Point mutations in an antibody Fv against ribosomal protein L7/L12

Target, ribosomal protein L7/L12 from Vibrionaceae: MQKSQLIAEQKFNVLLTAADGKKVDIIQAVKDATGLSLIESKSVVENLPAVLREKLPKAEAETLEKALEAAGAAVEIKPVQ

Starting Fv: VH: EVQLVESGGGLVKPGGSLKLSCAASGFTFSDYFMSWVRQTPEKRLELVAHIGGNGKITYYPDTVKGRFTISRDNAKNTLYLQMSSLKSEDTAMYYCTREGDESFDMEYWGQGTTLTVSS VL: DIVMTQSHKFMSTSVGDRVSITCKASQDKKIVVAWYQQRPGQSPKLLIYSDSKRNTGVPDRFTGSGSGTDFTFTISSVQAEDLAVYYCQQNKHDPATFGGGTKLEIK

Predicted structure:
């Protein structure tokens, strides 16, 4: 018996598009979300816009967006073609 | 040996302008966030501004926002603070600082340069 | 802004004594604290970062502890050269903010 609901689930990329105000908080949030080192996370935040994560389920992308926005970042979620 | 040397302080009247410089050596300048921190006559320390390694990210507390501009020239290893609309409460020793390797704390400080804003 | 409060502006001690300096944050936002020493006529010097980590070359007698909103800097056996003002600082949330400083006087 096969689970019949195997419709391709829409995946999303999470982009960090701007960082304003609380840069230390945003860099720490990037580090937590990506597993990058502190130096690498600083580089990401200095070179916006940046793709932080790719091909996430919608719920995970939205959770990440909320965490980054709470730290003061501007975030976009874009569907994967 | 990391060295930070501030210059450009002086006596300015209220409403005047002044630009501070900080010559950096002994590290890869563009890798580090830099800050200006001031110490008032009462010995209180206050962040004035910080700037990211490539100069695209800046931060200003409300007390100086719109009046002060932090900038850097990575080709010259020099940090700047352009100050305008100066007030008597801007009177302080101004320090150039560099972040640490493992934190955003100010691991290195210059010797400072003094700004006096007085009629 | 997170206000960092050092309740004692002055503390007096003697060589060989143990002294602790306190710092309180106005909000519990999971900050970590650094401690700076400023000797007379000198620039501030980073001693402790991330609550308890000693910066390079800092003697063992300097320690930091605390969490939440309450942080402590301790000198286990005060030396004459420890005459200075000590500042706490948070730099996890912009703007970075410093405590008002505690001047340690040595008899």
């Amino acid at each position: 018996m096969q689970k019949s609901q195997l419709i391709a689930e829409q995946k999303f990329n999470v982009l960090l598009t701007a960082a304003d105000g609380k840069k230390v908080d945003i860099i720490q949030a990037v580090k937590d979300a990506t597993g990058l080192s502190l130096i690498e996370s600083k580089s990401v935040v200095e070179n916006l816009p940046a793709v932080l994560r790719e091909k996430l389920p919608k719920a995970e992308a939205e959770t990440l967006e909320k965490a980054l926005e709470a730290a003061g970042a501007a975030v976009e979620i874009k569907p994967v073609q | 040996e990391v060295q930070l040397v501030e210059s450009g302080g002086g006596l300015v009247k209220p409403g005047g302008s002044l630009k501070l410089s900080c010559a950096a050596s002994g590290f890869t300048f563009s890798d580090y966030f830099m800050s200006w921190v001031r110490q008032t006559p009462e010995k209180r320390l206050e962040l004035v501004a910080h700037i990211g390694g490539n100069g695209k990210i800046t931060y200003y507390p409300d007390t100086v926002k719109g009046r002060f501009t932090i900038s850097r020239d990575n080709a010259k290893n020099t940090l700047y603070l352009q100050m305008s609309s100066l007030k008597s409460e801007d009177t302080a020793m101004y320090y150039c600082t560099r972040e640490g390797d493992e934190s955003f704390d100010m691991e290195y400080w210059g010797q400072g340069t003094t700004l006096t804003v007085s009629s | 802004d997170i206000v960092m409060t050092q309740s004692h502006k002055f503390m007096s001690t003697s060589v060989g004594d143990r002294v602790s300096i306190t710092c309180k944050a106005s909000q519990d936002k999971k900050i970590v604290v650094a401690w700076y020493q400023q000797r007379p006529g000198q620039s501030p010097k980073l001693l402790i970062y991330s609550d308890s980590k000693r910066n390079t070359g800092v003697p063992d007698r300097f320690t930091g502890s605390g969490s939440g909103t309450d942080f402590t800097f301790t000198i286990s056996s005060v030396q004459a050269e420890d005459l200075a003002v000590y500042y706490c600082q948070q730099n996890k949330h912009d703007p970075a903010t410093f405590g008002g400083g505690t001047k340690l006087e040595i008899k």

The site is mostly helical, with V24, D25 and I27 on one stretch, L38, I39, K42, S43, V45 and E46 on another, and K23 in a loop. Antibody residues carry H: or L: for the heavy or light chain and are numbered sequentially along each; unprefixed residues are the target's. All structures and binding outcomes here are predictions from modeled complexes, with nothing measured.

At the start, H:F33 in CDR-H1 rests against I27, K42 and E46. In CDR-H2, H:G53 and H:N54 hydrogen bond to E46, and H:I57 lies against V45 and E46. CDR-H3 supplies H:E99, in a salt bridge with K42, and H:F104, which covers V24, I27, L38 and K42. L:D94 touches K22. Each mutant is made from, and compared with, the best design so far, the incumbent.

H:N54D is predicted to weaken binding. The asparagine hydrogen bonds to E46 through its backbone, and its side chain bonds to the backbone of E46. The mutant has no reliable pose, but aspartate cannot donate that side-chain bond and puts a negative charge beside a glutamate, either of which could be the problem.

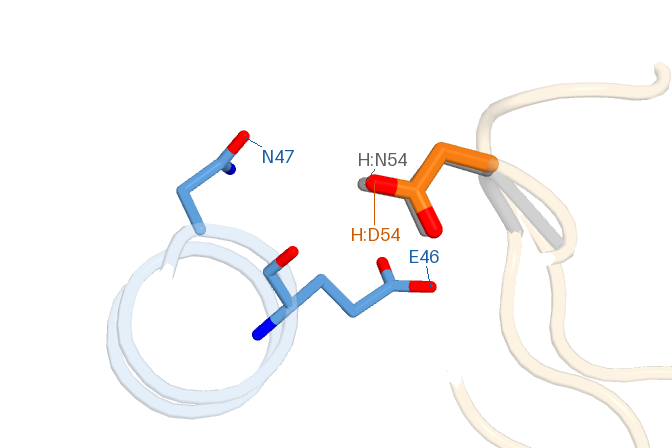
H:N54D laid onto the incumbent's pose near E46 and N47, with the old side chain gray, the new one orange and target residues blue. Throughout, dashed lines are the polar contacts of just the one model drawn; the description keeps to bonds found in a majority of the models.

H:F104D is predicted to be deleterious. The ring sits on a greasy patch formed by V24, I27, L38 and the stalk of K42, and with aspartate the model cannot place the Fv confidently. A short, charged side chain probably covers little of that patch and is costly to strip of water.

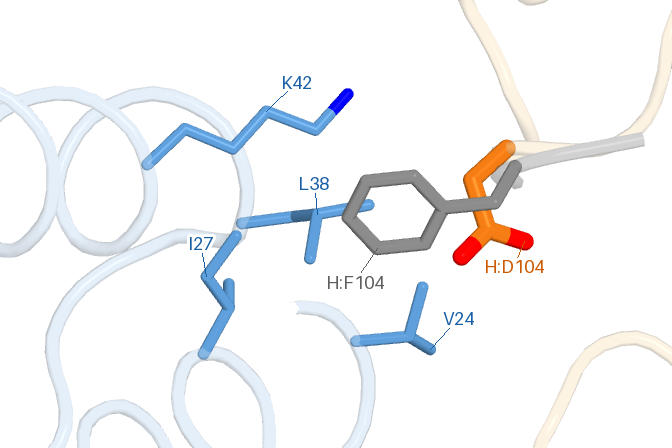
H:F104D overlaid on the incumbent's pose, with V24, I27, L38 and K42.

With H:H50I, predicted affinity decreases. This CDR-H2 histidine only grazes K23, and the mutant's placement is uncertain. So light a contact does not explain the loss; the histidine may help support the surrounding loops.

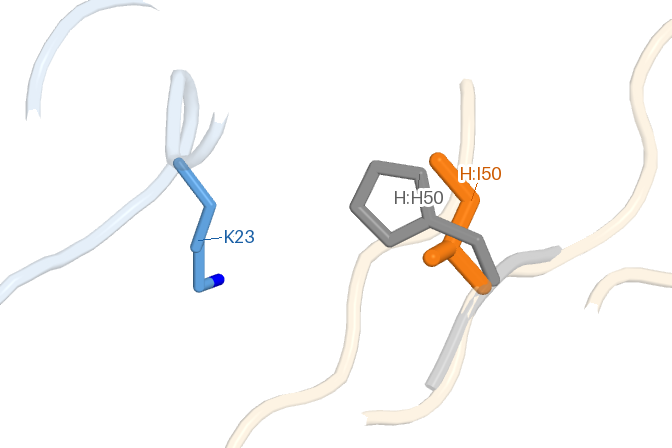
H:H50I beside K23, superimposed on the incumbent's pose.

H:G52T is expected to reduce affinity. The glycine just brushes E46, and threonine leaves no dependable pose. A branched side chain may crowd the site or distort CDR-H2 where it meets the glutamate.

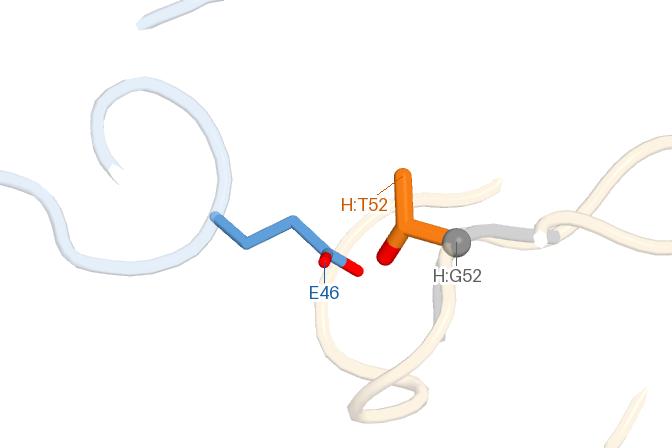
H:G52T next to E46, laid onto the incumbent's pose.

H:N54K is predicted to strengthen binding and becomes the incumbent. Lysine gives up the asparagine's side-chain hydrogen bond but keeps the backbone bond and the packing with E46. Meanwhile the H:G55 backbone gains a bond to E46, and H:E99 gains a salt bridge with K23. The lost bond is evidently dispensable, so charge better explains both mutants here: positive seems to suit the neighborhood of E46 and negative does not, although the lysine forms no salt bridge itself.

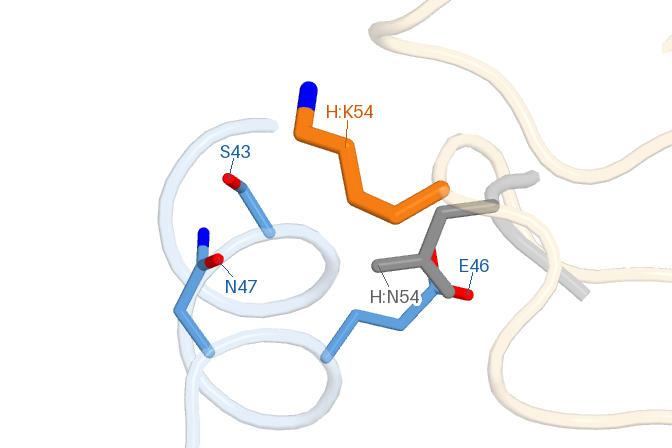
H:N54K with S43, E46 and N47.

Predicted affinity decreases sharply with H:K56E. In the incumbent, this CDR-H2 lysine leans on E46 and bonds to it through the backbone. The mutant has no trustworthy pose. Glutamate has the same backbone to offer, so repulsion from E46 is the likely cause, echoing H:N54D.

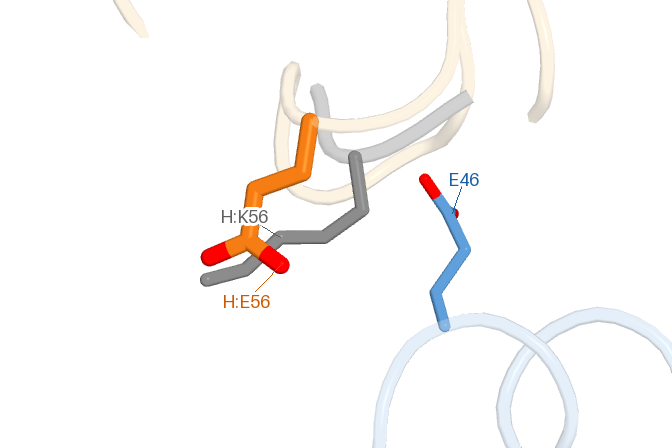
H:K56E overlaid on the incumbent's pose at E46.

H:G53D is predicted to be beneficial and takes over as incumbent, with H:N54K retained. Where glycine offered a backbone bond to E46, aspartate nestles against S43 and hydrogen bonds to it. H:K56 gains a hydrogen bond to N47 and the H:I57 backbone gains one to E46, while H:F33 loses touch with K23 and I27, and the H:E99 bridge to K23 goes. The new carboxylate is close to E46, yet its bond to serine and the extra bonds along the loop apparently outweigh the repulsion.

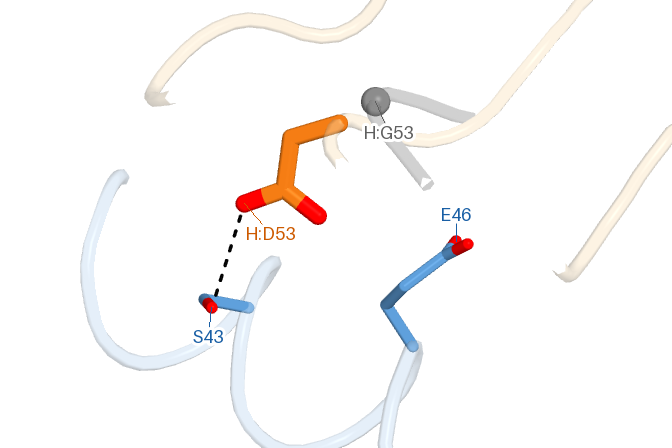
H:G53D alongside S43 and E46.

H:Y32F is predicted to be neutral, so the tyrosine stays. Either ring at this CDR-H1 position lies against I39, which suggests the hydroxyl adds little.

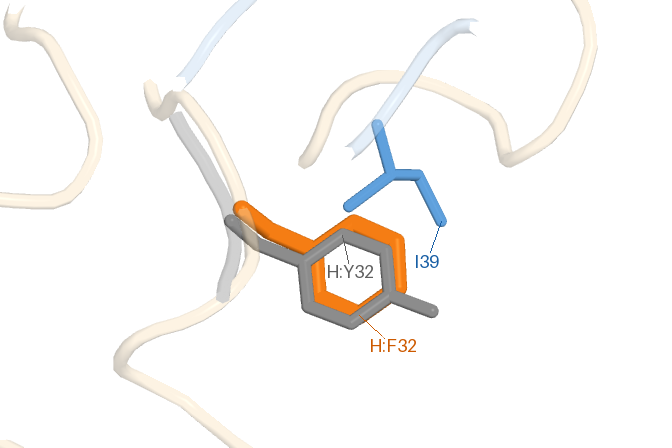
H:Y32F against I39.

H:D53R is expected to reduce affinity. On paper it looks attractive: arginine keeps a hydrogen bond to S43 and replaces the like-charge pairing with a salt bridge to E46. H:F33 also regains K23 and I27, and H:K54 bonds to N47. However, the backbones of H:G55 and H:K56 let go of E46, and H:Y32 leaves I39. The bulky arginine may disturb the loop's fit around E46 by more than a salt bridge can repay.

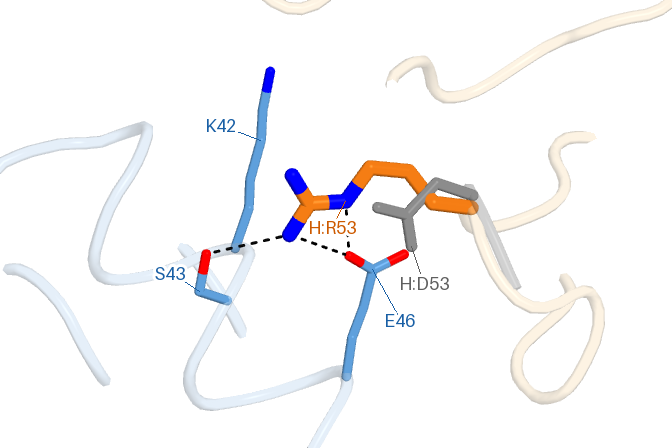
H:D53R with K42, S43 and E46, the incumbent laid onto the mutant's pose.

Predicted affinity increases with H:T58I, which joins H:G53D/N54K in the incumbent. Neither threonine nor isoleucine at this CDR-H2 position makes steady contact with the target. Elsewhere, H:K56 loses its bond to N47 and L:K92 stops resting on V24. The contacts do not account for the gain, though an indirect effect on the loop's shape is possible.

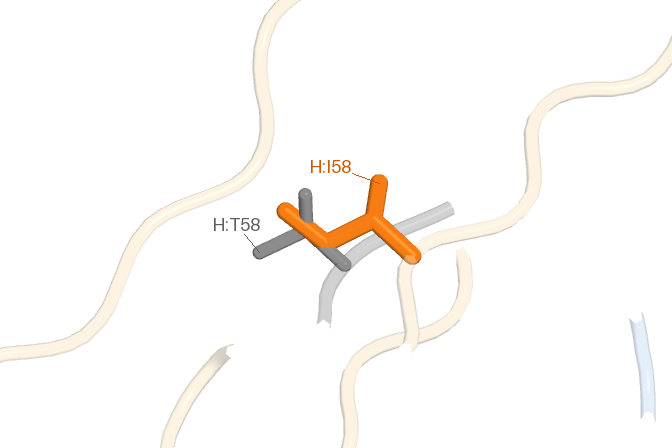
H:T58I, with no target residue near enough to draw.

H:G52L is predicted to be strongly deleterious. The glycine still only skims E46, and leucine yields no convincing pose. With threonine also disfavored, the simplest reading is that this spot needs glycine's small size or backbone freedom.

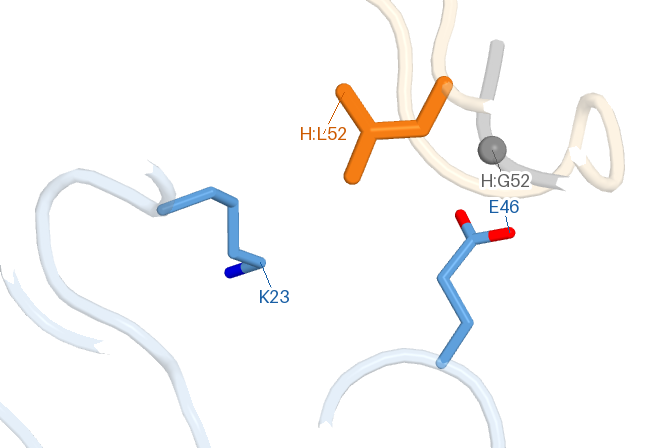
H:G52L with K23 and E46.

H:Y32F, now on the incumbent carrying H:T58I, again leaves predicted affinity about the same and is not kept. Phenylalanine meets I39 just as tyrosine does, so the ring seems to be what counts.

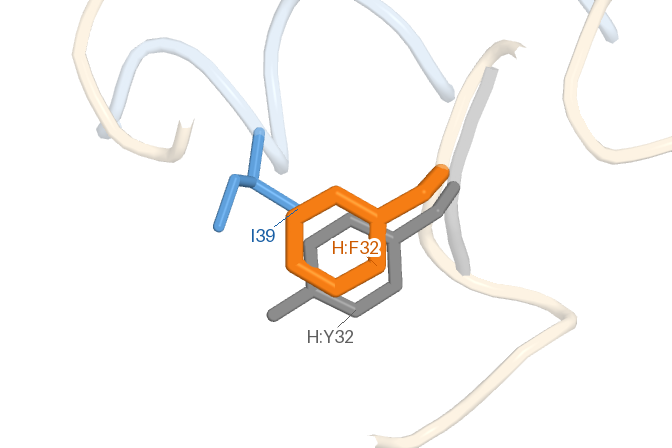
H:Y32F and its neighbor I39.

H:E102D is predicted to be neutral, and the incumbent stands. Both acids at this CDR-H3 position make only glancing contact with L38, so shortening the side chain probably has little to disturb.

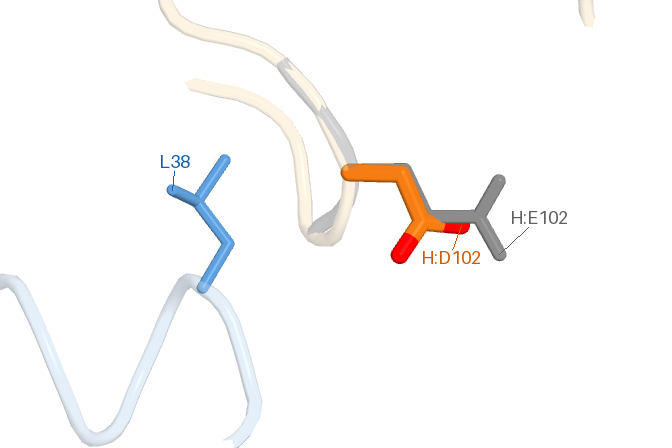
H:E102D near L38.

H:F33D is predicted to weaken binding severely. The ring lies against K42 and E46, and without it the model finds no credible pose. Aspartate might in principle pair with K42, but it removes a broad packing surface and brings negative charge toward E46, which probably matters more.

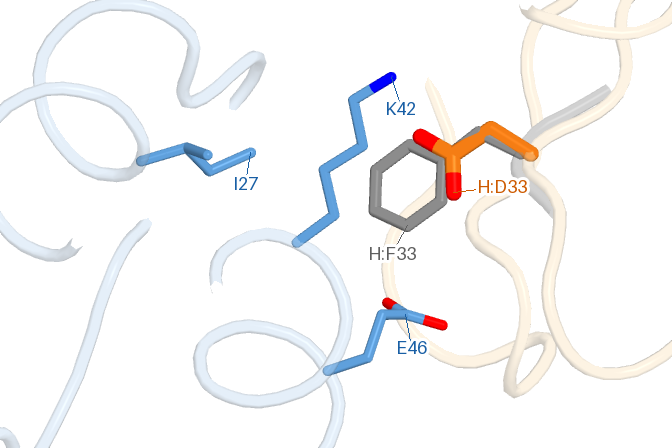
H:F33D laid onto the incumbent's pose, with I27, K42 and E46.

H:G100R is expected to reduce affinity and is not kept. The CDR-H3 glycine only brushes K42, whereas arginine bonds to it through the backbone and the pose shifts. H:F33 and H:H50 pick up contacts with K23, but H:Y32 leaves I39, and H:D53 loses its bond to S43 and its packing on E46. Accommodating a large side chain here seems to cost better contacts elsewhere.

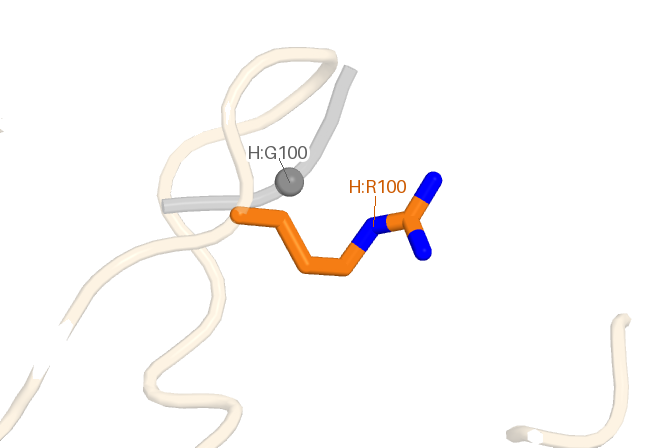
H:G100R, with no target residue close enough to be shown.

The best design overall is H:G53D/N54K/T58I: VH: EVQLVESGGGLVKPGGSLKLSCAASGFTFSDYFMSWVRQTPEKRLELVAHIGDKGKIIYYPDTVKGRFTISRDNAKNTLYLQMSSLKSEDTAMYYCTREGDESFDMEYWGQGTTLTVSS VL: DIVMTQSHKFMSTSVGDRVSITCKASQDKKIVVAWYQQRPGQSPKLLIYSDSKRNTGVPDRFTGSGSGTDFTFTISSVQAEDLAVYYCQQNKHDPATFGGGTKLEIK

Its predicted binding is far better than that of the starting Fv, though the modeled interface is only moderately confident. The backbone from H:D53 through H:I57 hydrogen bonds to E46, and H:D53 also bonds to S43. K42 is held by H:E99, the H:S103 backbone and the rings of H:F33 and H:F104, while L:K92 forms a salt bridge with D25.

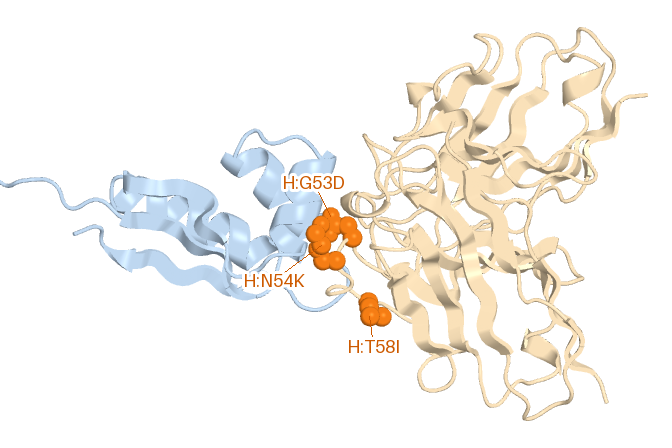
The whole final complex, with the target pale blue, the Fv pale orange and side chains that differ from the start as orange spheres.

For this target, the predictions favor a CDR-H2 loop that wraps its backbone around E46, with glycine at H:52, lysines at H:54 and H:56, and an aspartate at H:53 that reaches S43. Isoleucine is preferred to threonine at H:58, and histidine to isoleucine at H:50, for reasons the contacts leave open. The predictions also favor keeping phenylalanine at H:33, against K42 and E46, and at H:104, over V24, I27 and L38. The H:E99 salt bridge to K42 persists, though it is never tested by mutation. Either tyrosine or phenylalanine serves at H:32, and either acid at H:102. What to avoid, according to the models, is acids at H:33, H:54, H:56 and H:104, added bulk at H:52, and arginine at H:53 or H:100, where new contacts come at the expense of existing ones.